# Nanobody variants against the cellobiose-specific IIB component of the PTS system

The target is the cellobiose-specific IIB component of the PTS system.

Target sequence: MIKIMLACSAGMSTSLLVTKMEDAAKENGIEAKIWAISEVNLKNEIENCDVLLLGPQVRYVLGKATEMAKPYNIPVEVINMMDYGRCNGKAVLDRAVELNSSK

Starting nanobody, numbered sequentially along the chain: EVQLVESGGGLVQPGRSLTLSCAASGFTYRTISMGWYRQAPGKQRELVALIMDDETDYADSVKGRFTISRDNAKNSIYLQMNSLRPEDTALYYCAKLDLTKVGGKIVLIEYWGQGTQVTVSS

Backbone model:
């Protein structure tokens, strides 16, 4: 089971993106746990995931988040804005799976 | 009901510029993003520019040549297309992705205009 954490500033669009990713996971037979946190909680939550995705609006934390993730071998990436802005759950999920497979 | 009306298309010579407009009307609960797509004959529709809040992004094929912008007072978005090439020839669509409530549930709805033709030819 792959554990995918999204870090965002709060918002309903992020909750819908998580729902779309969960739908894609079920459709494709992927066992995944997918959830979102506020970026202010990164330090407390980072060891709980296999992959960390950052919303485009919190891109500024990429450097710090990457440093936090390094001891745990957790890949960190900013979500493609074209996928985020379209709420494309399948594309975001596929990237997270790819990142997890490449570690 | 949300309606999107594109305008500003036409026939232009290579290297010239056009500005497309998309006027949105109707009630929305919350807009997530707006964007411009294009579809050339025999090809799939592709997203070329997106605006979400105050952030913009572009397809690689148009980056540096096209600029998306928004005028909230007119409820409109624009696409400034510079240095036009024959391969930019397409039907250009405006699209709007909204959050809305249906029966107390928050859902995504995507609205499309009918398109405006851009033809770049000598």
């Amino acid at each position: 089971m792959i554990k995918i954490m999204l870090a965002c500033s709060a918002g309903m669009s992020t909750s819908l993106l998580v729902t779309k990713m969960e739908d894609a996971a079920k459709e494709n037979g992927i066992e995944a746990k997918i959830w979102a946190i506020s970026e202010v909680n990164l330090k407390n939550e980072i060891e709980n995931c296999d992959v960390l995705l950052l919303g485009p609006q919190v891109r500024y934390v990429l450097g710090k988040a990457t440093e936090m993730a390094k001891p745990y071998n957790i890949p960190v990436e900013v979500i493609n804005m074209m996928d985020y802005g379209r709420c494309n759950g399948k594309a975001v999920l596929d990237r997270a799976v790819e990142l997890n497979s490449s570690k | 009901e949300v309606q999107l009306v594109e305008s500003g298309g036409g026939l232009v010579q290579p290297g010239r510029s056009l500005t497309l407009s998309c006027a949105a009307s109707g009630f929305t609960y919350r807009t997530i993003s707006m964007g411009w797509y294009r579809q050339a004959p025999g090809k799939q529709r592709e997203l070329v520019a997106l605006i979400m809040d105050d952030e913009t992004d572009y397809a690689d094929s148009v980056k540096g040549r096209f600029t998306i912008s928004r005028d909230n007072a007119k409820n409109s978005i624009y696409l400034q297309m510079n240095s036009l090439r024959p391969e930019d020839t397409a039907l250009y669509y405006c699209a709007k992705l909204d959050l809305t409530k249906v029966g107390g549930k928050i859902v995504l709805i995507e609205y499309w205009g009918q398109g405006t033709q851009v033809t770049v030819s000598s």

All structures and outcomes here come from computed predictions, not from measurements.

## CDR3 beside target M12

The first mutant carries I106→L in the binder's CDR3, and it comes out behind the starting design in the prediction. Binder I106 rests against M12, a helix residue of the target, whereas the leucine version cannot be placed on the target with confidence. The two side chains are equal in size and similarly hydrophobic, so the position of the branch may matter in this sequence background. The starting design remains the running best.

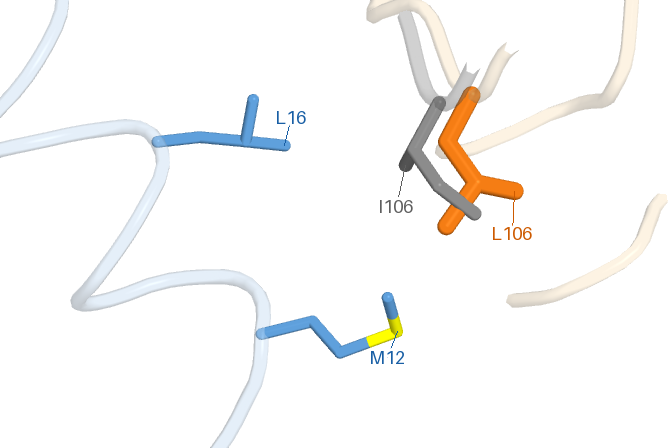
I106→L is laid onto the earlier design's pose, with the old side chain in gray, the new one in orange, and target M12 and L16 in blue. Only one of the repeated predictions is pictured each time, with dashes for its possible hydrogen bonds; a bond that most other predictions lack is treated as absent in the text.

## CDR2 between target Q57 and M81

With the CDR2 pair D53→E/D57→E, predicted affinity decreases. In the running best, binder D53 forms a hydrogen bond with target Q57, and binder D57 lies against target M81 and M82. Each mutation keeps the negative charge but moves it outward by a methylene group, and no reliable binding arrangement emerges. The extra length may fit poorly at either site or at both.

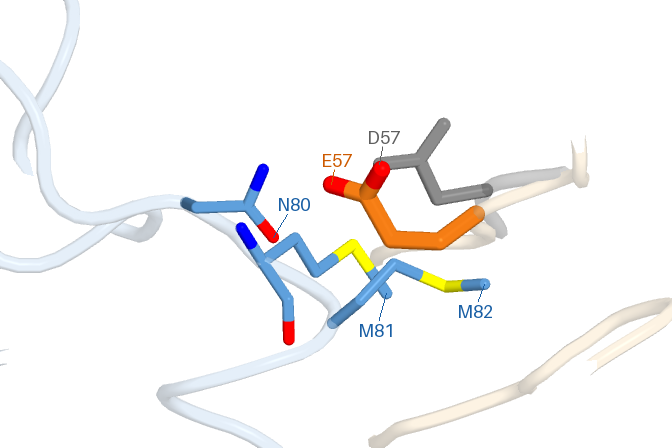
D57→E is shown on the earlier design's pose, near target N80, M81 and M82.

D53→Y, made alone, also gives a predicted loss. A bulky aromatic ring replaces the small carboxylate that bonds to target Q57, and the binder's placement becomes uncertain. A short polar residue seems to suit this site, although the result does not separate the cost of losing the bond from the cost of accommodating the ring.

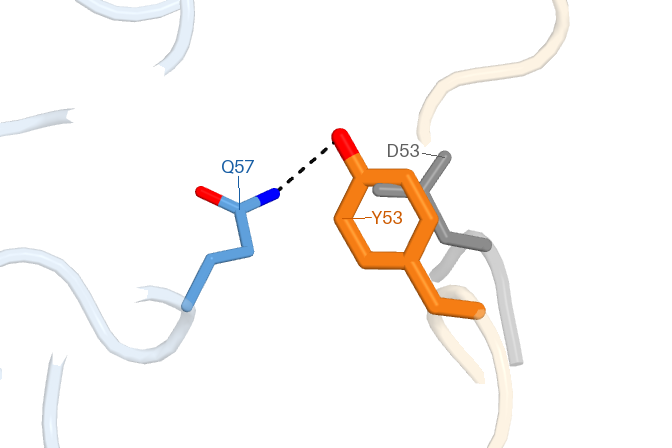
D53→Y is shown with target Q57.

The next mutant, M52→V in the same loop, falls behind in the prediction. Binder M52 touches P56 in a target loop as well as the helix residues M81 and Y84. Valine is shorter and branches close to the backbone, so it probably cannot span these surfaces. The modelled complex is too uncertain to show what it does instead.

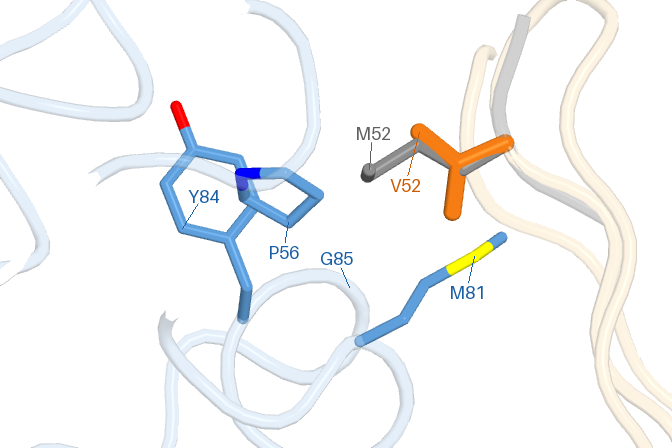
M52→V is overlaid on the earlier design's pose, among target P56, M81, Y84 and G85.

Predicted affinity likewise decreases with M52→F. Phenylalanine offers ample hydrophobic surface for target P56, M81 and Y84, yet this mutant also lacks a dependable pose. Since a smaller branched residue and a larger rigid one both lose, the likely requirement is the length and flexibility of methionine. None of these CDR2 mutations is kept.

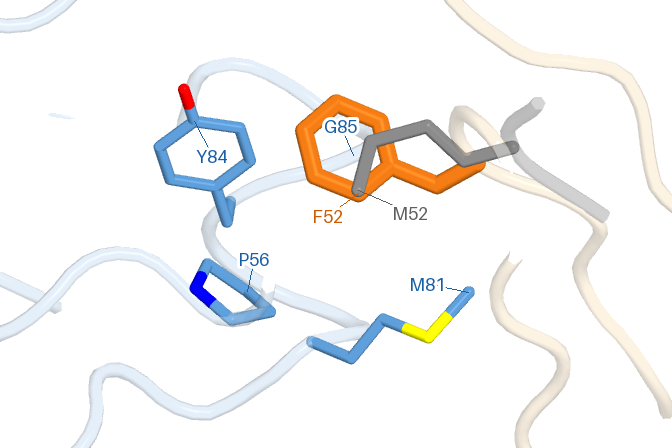
M52→F is overlaid on the earlier design's pose, with target P56, M81, Y84 and G85 drawn.

## CDR1 and CDR3 at target M12 and R86

Y29→F/L97→E changes CDR1 and CDR3 together, and the result is a predicted loss. Binder Y29 only grazes target M12, while binder L97 lies against target R86. A glutamate might be expected to pair with that arginine, but the mutant has no well-defined position on the target. Arginine also has a hydrocarbon stem and a flat face, which leucine may cover better than a carboxylate does. Removing the hydroxyl of Y29 could contribute too, so neither mutation can be blamed alone.

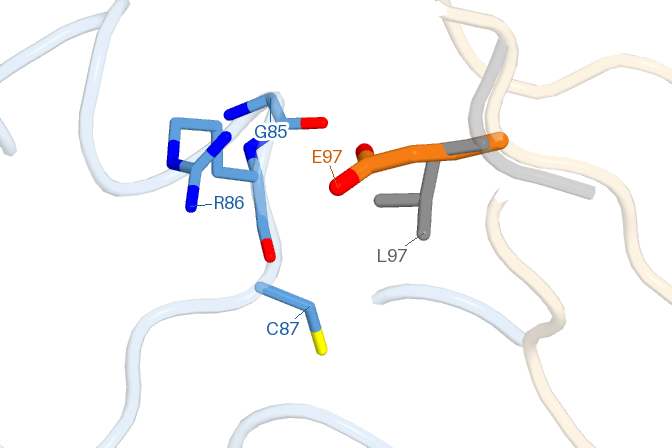
L97→E is placed on the earlier design's pose, beside target G85, R86 and C87.

The CDR3 mutant I106→V comes out behind in the prediction. Valine keeps the branching of isoleucine but is one carbon smaller, and may reach target M12 less well. No trustworthy pose is available to confirm this. Together with I106→L, the result suggests that the starting design, still the running best, is sensitive to small changes of shape here.

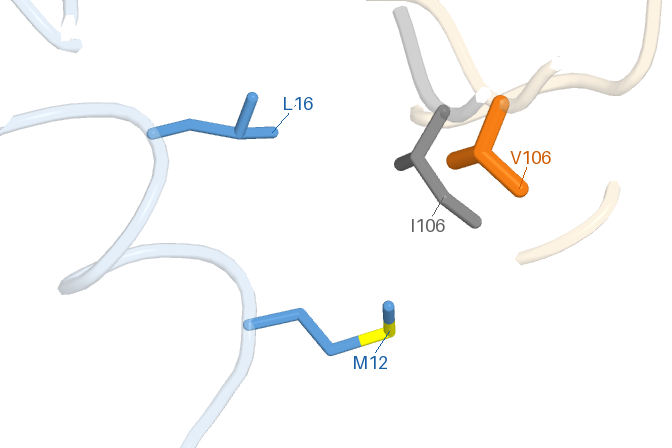
I106→V is placed on the earlier design's pose, beside target M12 and L16.

With L99→I, also in CDR3, predicted affinity increases. Binder L99 contacts target M12, and isoleucine keeps that contact while also reaching S13 and L16. Moving the branch toward the backbone appears to fit the side chain more closely along this helix. Elsewhere, the hydrogen bond from binder D53 to target Q57 disappears, so a design can advance without it. This mutant becomes the running best.

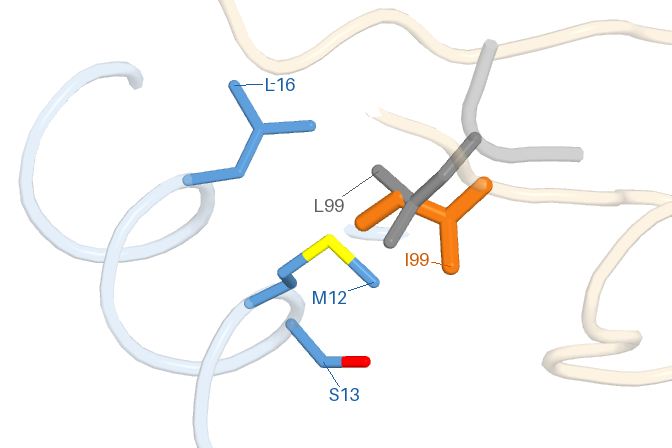
L99→I is shown against target M12, S13 and L16.

Adding L97→Y/I106→L to that design brings a large predicted gain. Binder Y97 lies against target R86, as the leucine did, and an aromatic ring is generally a good partner for the flat, positively charged end of arginine. Binder I106, which by now touches target M12 and L16, gives way to a leucine that also reaches S15. The surroundings adjust: binder R30 gains contact with target M12, while target R86 loses its packing with binder Y37 and its salt bridge with binder E110.

Both mutations pass into the new running best. I106→L alone is a predicted loss in the starting design, so either Y97 outweighs its cost or leucine fits better once I99 and Y97 are present. The paired change cannot distinguish these explanations.

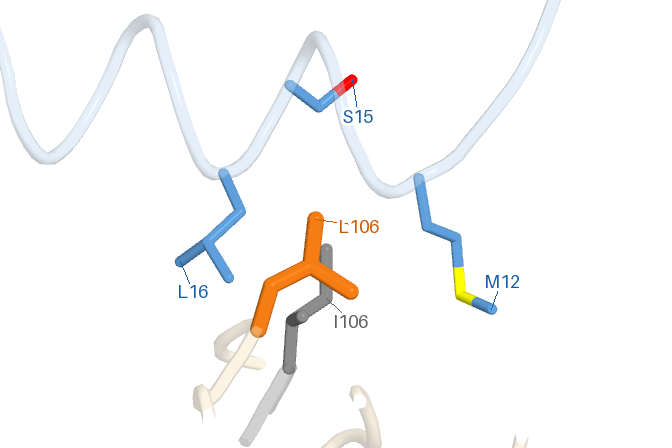
I106→L is shown against target M12, S15 and L16.

S33→D/Y97→A falls far behind the running best in the prediction. Binder S33, in CDR1, sits against target G85 and forms a hydrogen bond with its backbone, while binder Y97 covers the neighbouring R86. The double mutant cannot be positioned reliably. Glycine allows a close approach, which may leave little room for a charged aspartate, and alanine removes the ring that meets the arginine. Either effect could explain the loss, and both mutations are discarded.

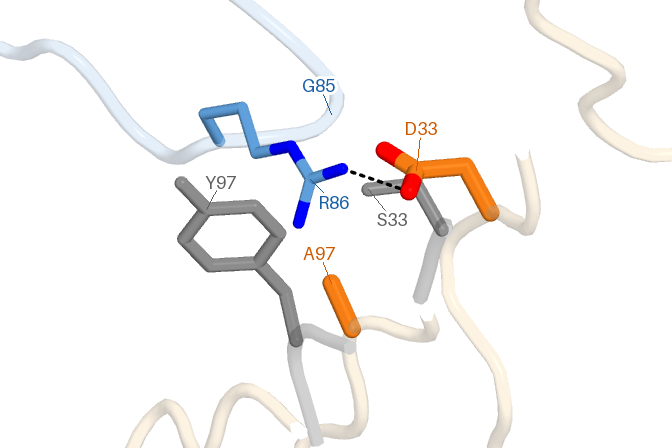
S33→D/Y97→A is shown with target G85 and R86.

Predicted affinity decreases sharply with I99→W. In the running best, binder I99 fits against target M12 and L16, but with tryptophan no convincing complex is modelled. The indole ring is probably too large for the space beside the helix. Isoleucine thus ranks above both leucine and tryptophan at this position, which points to shape as more important than hydrophobic bulk.

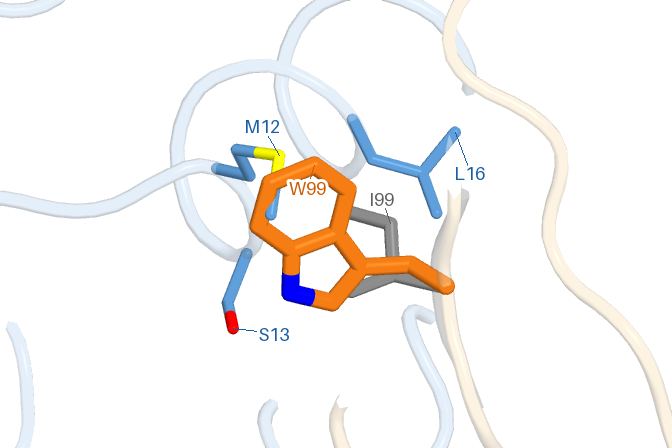
I99→W is superimposed on the earlier design's pose, with target M12, S13 and L16.

V107→W, further along CDR3, leaves predicted affinity essentially unchanged. Binder V107 only brushes target L16, and the much larger tryptophan does no more. The side chain presumably lies at the margin of the interface, where bulk is tolerated but adds little. The running best keeps valine.

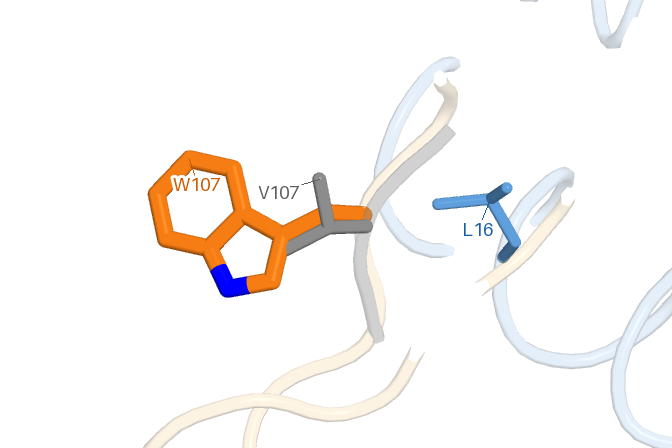
V107→W is shown with target L16.

## CDR2 at the target's P56 loop

The CDR2 mutant E55→L comes out ahead in the prediction. In the running best, binder E55 forms a salt bridge with target R59. Leucine gives up that pairing and settles against target P56, Q57 and M81, on the patch that binder M52 also uses. Surface salt bridges often contribute little because both charges are already well solvated by water, so burying nonpolar surface against proline and methionine is plausibly the better exchange. L55 is carried forward in the running best.

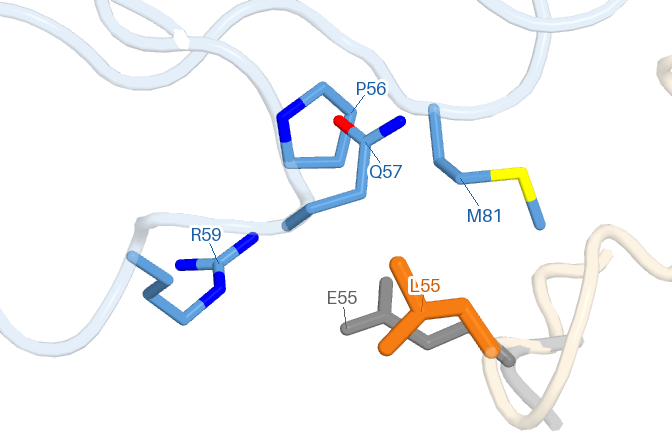
E55→L is shown among target P56, Q57, R59 and M81.

## The target surface from M81 to C87

I32→L, in CDR1, finishes about level in the prediction. Binder I32 now lies against target G85, and leucine does the same. Small shifts appear in CDR3, where binder I99 picks up target S13 and binder L106 loses target S15. Position 32 seems to accept either isomer, and the running best retains isoleucine.

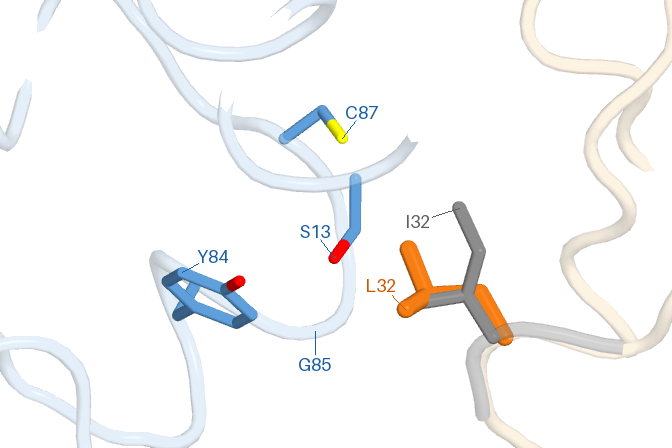
I32→L is shown with target S13, Y84, G85 and C87.

A large predicted loss follows R30→K/D57→L, which alters CDR1 and CDR2. The new residues keep the old partners, with binder K30 against target M12 and binder L57 against target M81 and M82. The differences lie nearby: the binder's framework residue L47 loses target R86, and binder L50 loses target M82 and G85. This suggests a shift in how the binder sits, though it cannot be assigned to either mutation. Placing leucine beside methionines is evidently no guarantee of improvement, and R30 and D57 stay.

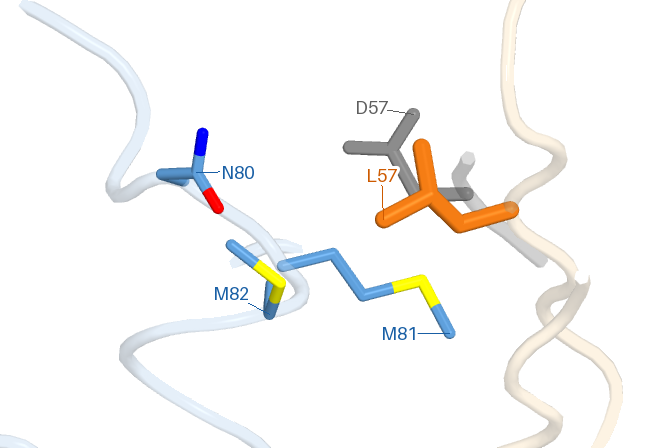
D57→L is shown beside target N80, M81 and M82.

Y97→R, in CDR3, comes out far behind in the prediction and is not kept. The arginine still touches target R86, but binder L50 loses its contact with R86, and binder L108 loses target C87. Bringing two positive charges together may disturb the surrounding packing. Because this mutation is made alone, it shows that the residue at position 97 matters strongly to the prediction, even when its own contact partner stays the same.

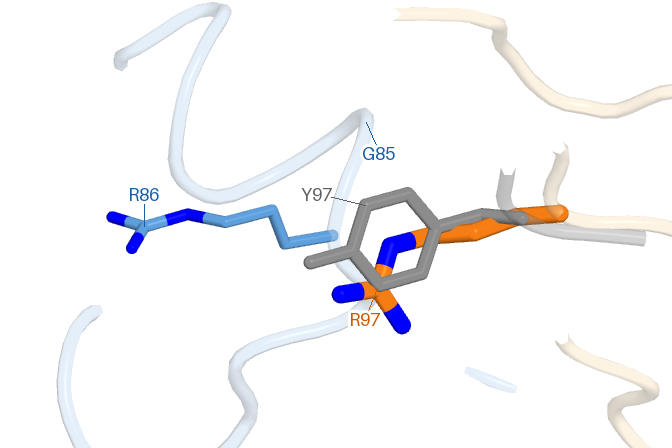
Y97→R is shown beside target G85 and R86.

## The whole interface

The best design overall carries E55→L/L97→Y/L99→I/I106→L. It comes out far ahead of the starting nanobody in the prediction, and its interface is modelled with confidence.

Final sequence: EVQLVESGGGLVQPGRSLTLSCAASGFTYRTISMGWYRQAPGKQRELVALIMDDLTDYADSVKGRFTISRDNAKNSIYLQMNSLRPEDTALYYCAKYDITKVGGKLVLIEYWGQGTQVTVSS

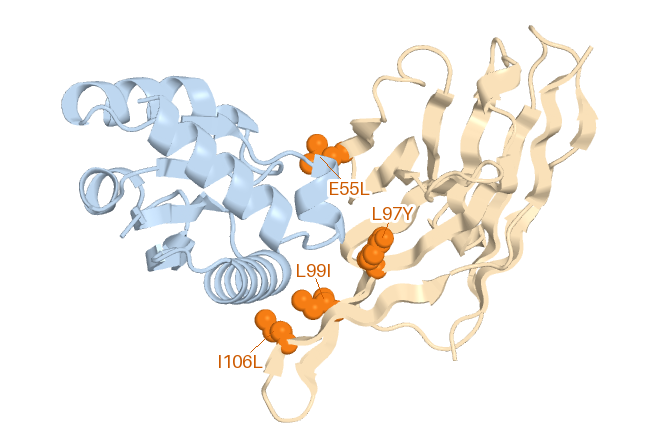
The whole final complex is shown with the target in pale blue, the binder in pale orange, and the side chains that differ from the start as orange spheres.

Along the target helix bearing M12, S15 and L16, the predictions favor medium-sized aliphatic side chains from CDR3. Binder I99 and L106 cover this surface, R30 adds contact with M12, and L108 links target L16 to C87. Isoleucine at 99 is supported by single mutations, whereas leucine at 106 is favored only in the company of Y97 and I99.

Around target G85 and R86, the favored design has a small hydrogen-bonding serine at binder position 33 and a neutral aromatic tyrosine at 97, with binder L47 and L50 extending the packing to target M82. Between target P56 and M81, the predictions prefer a flexible methionine at binder position 52 and leucine over glutamate at 55. The binder's aspartates at 53 and 57 are best retained on this evidence, although 57 is changed only in pairs.

The predictions argue against tryptophan at binder position 99, valine or phenylalanine at 52, tyrosine at 53 and arginine at 97. Glutamate or alanine at 97 and aspartate at 33 are suspect, but appear only in double mutants. Positions 32 and 107 tolerate the substitutions tried. Overall, the predictions favor closely fitted nonpolar and aromatic packing on this target, even where a salt bridge or side-chain hydrogen bond is given up.